Designing a minibinder against a Catenibacterium DUF4261 protein

The surface our binder covers is a stretch of beta strands, with neighbouring helices and loops, on a DUF4261 domain-containing protein from Catenibacterium. Every structure we look at is computed, and every gain, loss or tie is an estimate from computation rather than a measurement.

Here is the target: TIETIQTDCPLFVEEVCSNIDENVVGVYMNDVIYEPSFYQTMAKMIDQDMFPIYNVIWFGLYPLENGVGAYTDGLEKLGYHEIEVSSIGEPRAVLDFIKDTALYVIMNNVIFKDGETIGLTIEQVLSIHLGESEIFDTPTFRIDDPFLTNL

And here is the starting minibinder, 90 residues long: LNYSKDVEVVDDDDDDDEEDAEEAEEIKSLIAFKIIRVGDKAYLSVLIPDPEYPDFSYIIVGEAEEDGDRYIARMVFTLGGKRYRLDIEV

Modelled complex:
Amino acid sequence: TIETIQTDCPLFVEEVCSNIDENVVGVYMNDVIYEPSFYQTMAKMIDQDMFPIYNVIWFGLYPLENGVGAYTDGLEKLGYHEIEVSSIGEPRAVLDFIKDTALYVIMNNVIFKDGETIGLTIEQVLSIHLGESEIFDTPTFRIDDPFLTNL
Amino acid sequence: LNYSKDVEVVDDDDDDDEEDAEEAEEIKSLIAFKIIRVGDKAYLSVLIPDPEYPDFSYIIVGEAEEDGDRYIARMVFTLGGKRYRLDIEV
Repeated sequence: TIETIQTDCPLFVEEVCSNIDENVVGVYMNDVIYEPSFYQTMAKMIDQDMFPIYNVIWFGLYPLENGVGAYTDGLEKLGYHEIEVSSIGEPRAVLDFIKDTALYVIMNNVIFKDGETIGLTIEQVLSIHLGESEIFDTPTFRIDDPFLTNL
Repeated sequence: LNYSKDVEVVDDDDDDDEEDAEEAEEIKSLIAFKIIRVGDKAYLSVLIPDPEYPDFSYIIVGEAEEDGDRYIARMVFTLGGKRYRLDIEV
């Protein structure tokens, strides 16, 4: 349930942090290698009553010929489809967009539908489509570029 | 889990500045990274937390080369006005 994810994920992150000492050389999850200090630093969001999004979801970025591609890795473990976007936006802005979208999904138990529209603001209307992924063996939701319509 | 990493400050400096070495070691201790494959190419994607803004991370992307059963990536980036070289082998 939504409350279970919001409770269990922070508890798991805190448990991992409690096991970090000078003998731990890294935290390995989802094929990601986290330095122990990185994992602990991002986990401080829990102390601020915030969901530790960077400890739970990996946000992958890669260059495109004209822009950047981004994806999530970790939403499927929570029962959601992963999200992808290809964008002409600045890499940091694209990362922030996909991170905020993933957080919205988790915090509100959002179940996307193929062909639906979404927006993080009232003025933002973006189509999403379920389809084949270039990253995963399972279908993912691809979101229209949030930066394309603003020349 | 087999990997190695090295971070060095890269500039016109031909000295081993102790302050530069400490900054490089700090960065080295604060990354998360993953080799990702998109089509025929492999990339190294790296996150580094911003110590003043915990909701923000810097992201660095570079090409990775496949060498036998391993990936090797080398990239140069700028953070805080200094240039760094990151070498990763996984």

This design is our first baseline, and it cannot be placed on the target with confidence. We compare each mutant with the baseline, the best design up to that point.

Mutant 1. A32L, in the binder's second strand, ranks lower. Leucine adds hydrophobic bulk, but neither version has a reliable position on the target, so contacts cannot tell us why. We keep alanine.

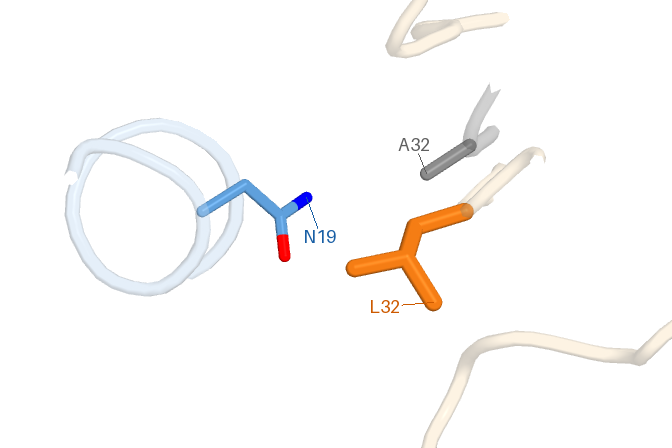
A32L near target N19, with the old binder laid onto the new pose; in the close-ups, old side chains are gray, new ones orange and target residues blue. Each close-up shows one of several predicted models, with close polar atoms joined by dashes; some don't hold up in repeat predictions, and the text doesn't count them.

Mutant 2. A32G, together with the loop change P49A, is predicted to be harmful. Both changes give the backbone more freedom, but the placement remains uncertain and we cannot divide the blame. The baseline stands.

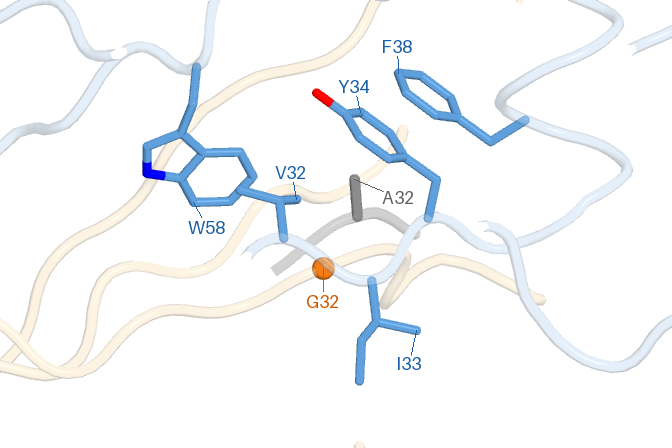
A32G with target V32, I33, Y34, F38 and W58.

Mutant 3. With S45T, in the third strand, predicted affinity increases greatly. The binder now has a credible pose, in which its T45 rests against target W58 and G60 and hydrogen-bonds to the backbone of target L61. Threonine keeps serine's hydroxyl and adds a methyl group, and its branched shape favors strands, so it plausibly helps both fit and local structure. This becomes the baseline.

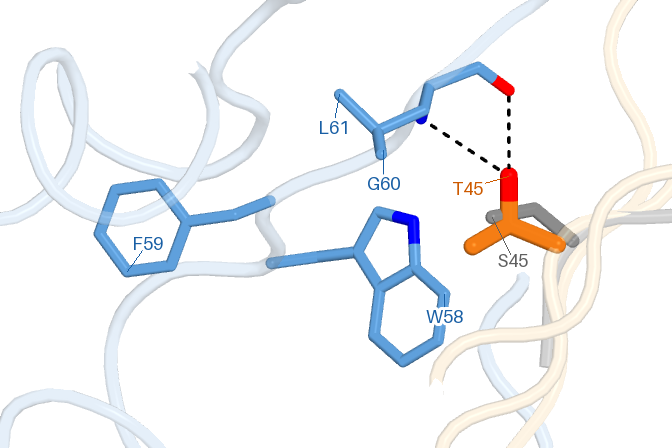
S45T with target W58, F59, G60 and L61.

Mutant 4. V61Y, in the fourth strand, is predicted to improve binding. Valine contacts target L61 and Y62; tyrosine keeps both and also reaches P63, V68 and P91. The ring probably covers a hydrophobic patch that valine is too short to span. We carry it forward.

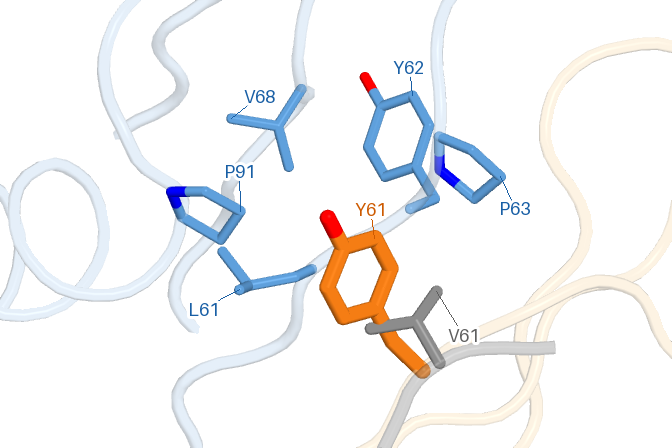
V61Y with target L61, Y62, P63, V68 and P91.

Mutant 5. T45W makes the modelled interaction much weaker. Threonine's fit against target W58 and G60 and its backbone hydrogen bond give way to an uncertain placement of the whole binder. With serine also doing poorly, the site seems to need a particular size and shape, which tryptophan likely overfills. Threonine stays.

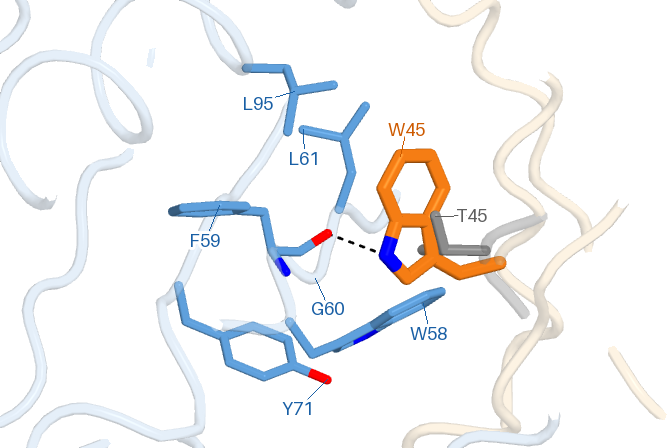
T45W with target W58, F59, G60, L61, Y71 and L95.

Mutant 6. The loop changes I31M and F56Y are together predicted to be harmless, with no gain either. Binder residue 31 keeps its backbone hydrogen bond to target E35, a bond that needs no particular side chain, and either ring at 56 lies against target R92. Binder K5 loses its packing against E35. We adopt neither change here.

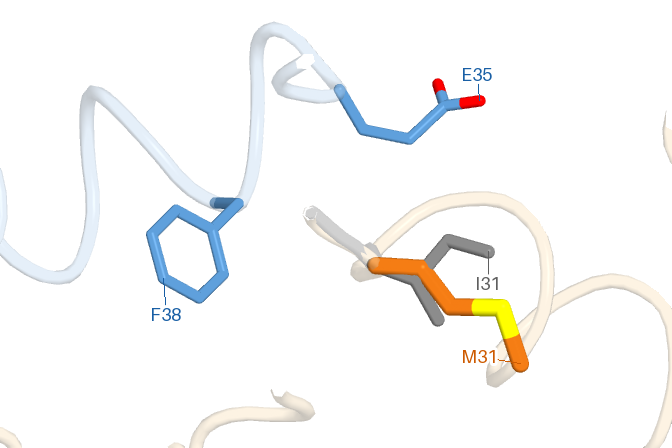
I31M with target E35 and F38.

Mutant 7. S29Y, in the first helix, is predicted to impair binding. Serine and tyrosine both only graze target E35 and S37, so the ring finds little to hold. Binder L30 loses contact with target S37, while binder K34 gains target Y71. The extra bulk may nudge the helix away, and we keep serine.

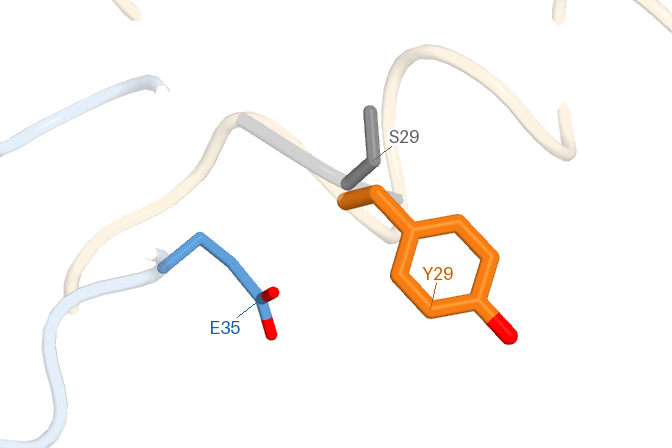
S29Y with target E35.

Mutant 8. The modelled interaction gets stronger with the loop change S57P. Proline, like serine, sits against target Y54 and makes a backbone hydrogen bond to target R92. The new contacts belong to other binder residues: D50 forms a salt bridge with R92, and D55 and F56 make backbone hydrogen bonds to Y54 and R92, respectively. Proline may hold the loop in a shape that suits this surface. We have a new baseline.

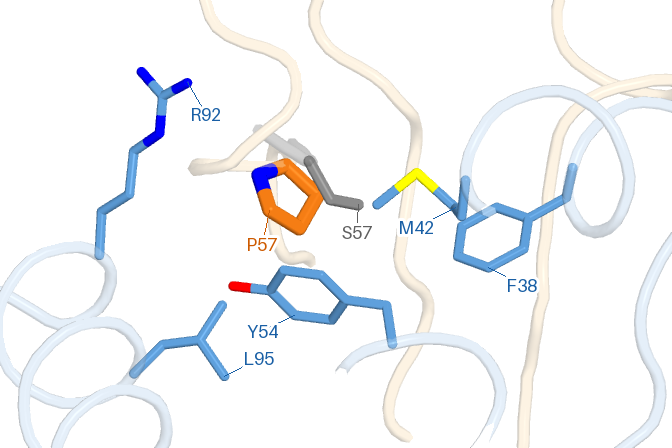
S57P with target F38, M42, Y54, R92 and L95.

Mutant 9. Predicted affinity decreases with Y43I, in the third strand. Both side chains meet target Y62 and P63, so the contacts alone do not explain the drop. A flat ring may cover those residues better than a branched chain. Tyrosine remains.

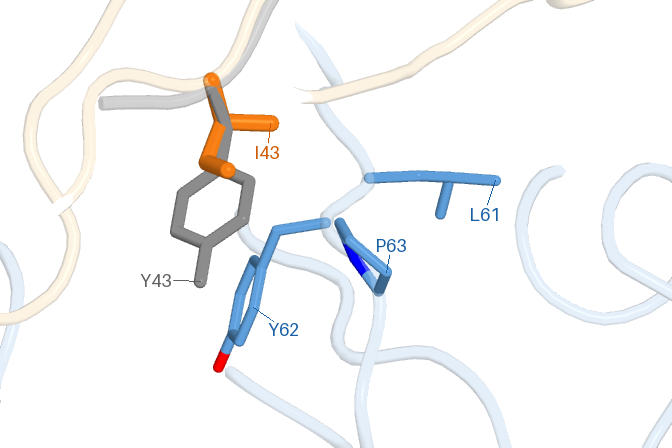
Y43I with target L61, Y62 and P63.

Mutant 10. I59P, in the fourth strand, ranks about level. Proline keeps isoleucine's contacts with target L61 and L95 and adds P91 and R92. Elsewhere, binder S29 gains a backbone hydrogen bond to target S37, but binder L30, P49 and D55 lose contacts with target S37, T41 and Y54, respectively. These shifts may cancel, and we keep isoleucine.

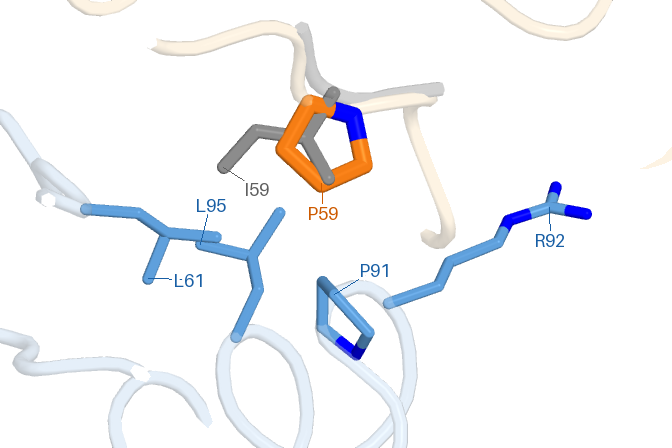
I59P with target L61, P91, R92 and L95.

Mutant 11. Y58L, in the same strand, leaves predicted affinity essentially unchanged. Tyrosine leans on target R92, whereas leucine hardly reaches it, and binder D50 loses its salt bridge to that arginine. Binder K34 picks up target Y71 and D73. Either this compensates or the lost contacts matter little. The baseline holds.

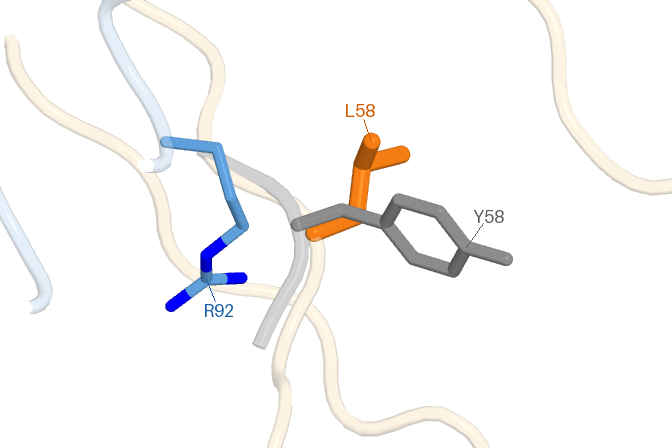
Y58L with target R92.

Mutant 12. The loop change P49R is predicted to be very harmful. Proline nestles against target F38, T41 and M42; arginine instead forms a salt bridge with E35 and a hydrogen bond to S37. Binder M31's forerunner I31, along with K34 and P57, gains contacts, but binder L1, Y3 and K5 lose theirs with target Y28, I33 and E35. A long, charged side chain seems to suit this largely hydrophobic spot poorly and to shift the binder. We keep proline.

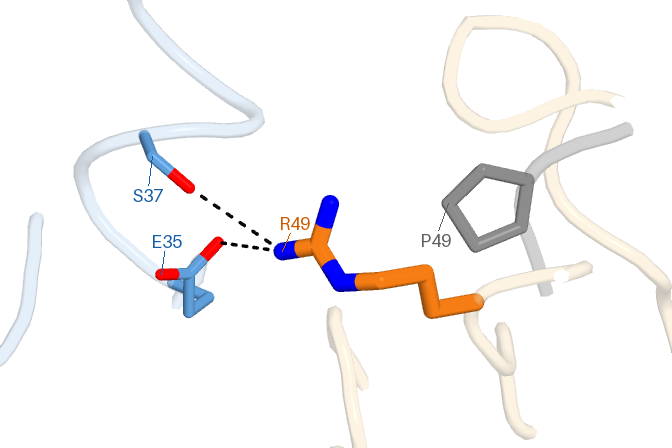
P49R with target E35 and S37, the old binder laid onto the new pose.

Mutant 13. For I36F, in the second strand, the predicted effect is neutral. Phenylalanine keeps target Y71 and exchanges I135 for G60 and Y62. Binder D55 gains a salt bridge with target K99, while binder A32, P49 and D50 lose contacts with target W58, M42 and R92, respectively. Either hydrophobic side chain appears to serve, and isoleucine stays.

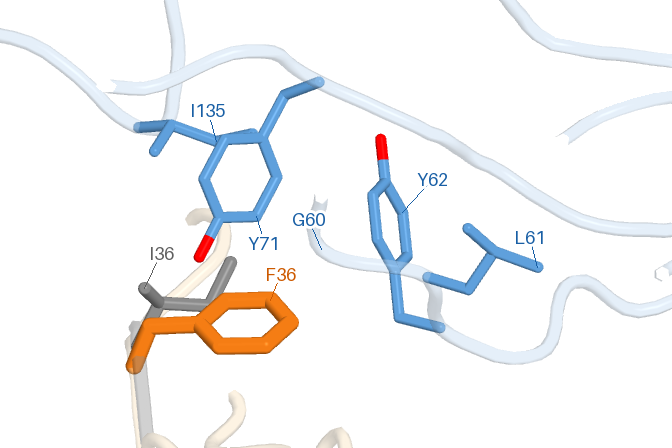
I36F with target G60, L61, Y62, Y71 and I135.

Mutant 14. I31M with D55G, both in loops, ranks alongside the baseline. Binder residue 31 keeps its backbone bond to target E35. Aspartate 55 contacts target M45 and makes a backbone hydrogen bond to Y54, whereas glycine only brushes Y54. Binder K5 loses its packing against E35, and binder D50 and Y58 let go of target R92. The contacts do not explain why this costs so little. We leave the pair behind.

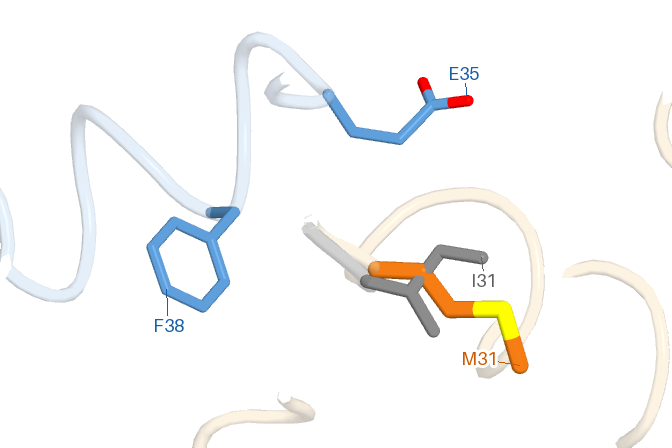
I31M with target E35 and F38.

Mutant 15. L1M, at the binder's N-terminus, combined with I31M, is predicted to be helpful. Methionine 1 touches target Y28 and I33, as leucine does, and residue 31 keeps its backbone bond to target E35. Binder K5 again loses its packing against E35, though it has a salt bridge to that residue in this model. The contacts offer no clear reason for the gain. The earlier ties involving I31M hint at L1M, but neither change is tested alone. We keep both.

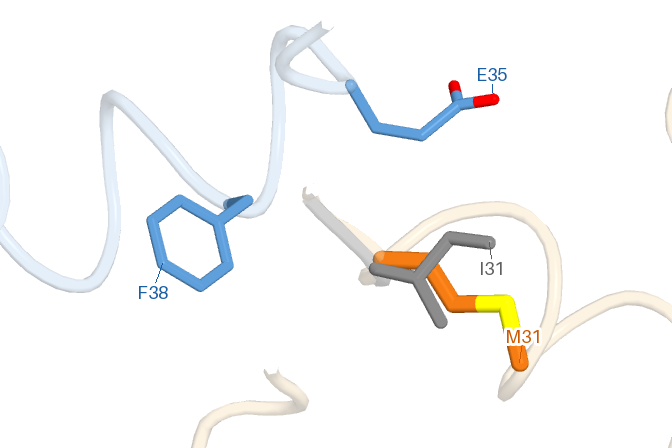
I31M with target E35 and F38.

That last mutant is the best overall. It carries L1M, I31M, S45T, S57P and V61Y, ranks far higher than the start and has a confidently predicted interface.

Here is its sequence: MNYSKDVEVVDDDDDDDEEDAEEAEEIKSLMAFKIIRVGDKAYLTVLIPDPEYPDFPYIIYGEAEEDGDRYIARMVFTLGGKRYRLDIEV

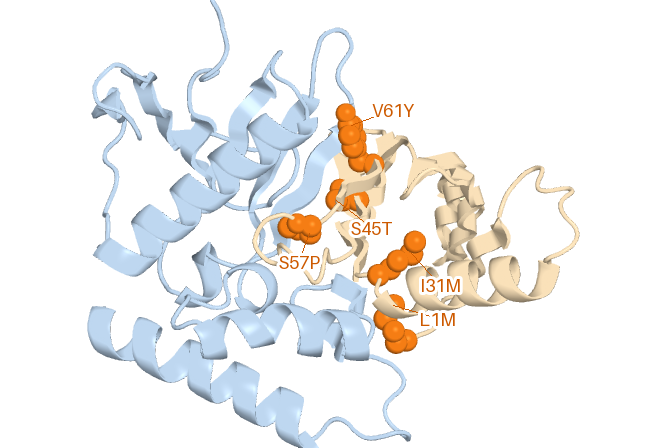
The final complex, with the target pale blue, the binder pale orange and side chains that differ from the start as orange spheres.

So what does this target want from a binder? The predictions favor, above all, a compact threonine at binder position 45, beside target W58, G60 and L61. They favor tyrosines at binder 43 and 61, over target Y62 and P63. They also favor two loop prolines, at 49 against target F38, T41 and M42, and at 57 beside target Y54 and R92.

Around these, the final model uses backbone hydrogen bonds from binder M31, F33 and G39 to target E35, I33 and E134. Binder A32 fits against target Y34, F38 and W58, binder M1 and Y3 cover target I33, and binder K5, K34 and D55 form salt bridges with target E35, D73 and K99. Binder positions 36, 58 and 59 each tolerate the nonpolar alternative tried.

The predictions argue against serine or tryptophan at binder 45, arginine at 49, isoleucine at 43, tyrosine at 29 and, on the weaker evidence of an uncertain pose, leucine at 32. On this surface they favor side chains that fit their site, and extra bulk or a new salt bridge is no guarantee of a predicted gain.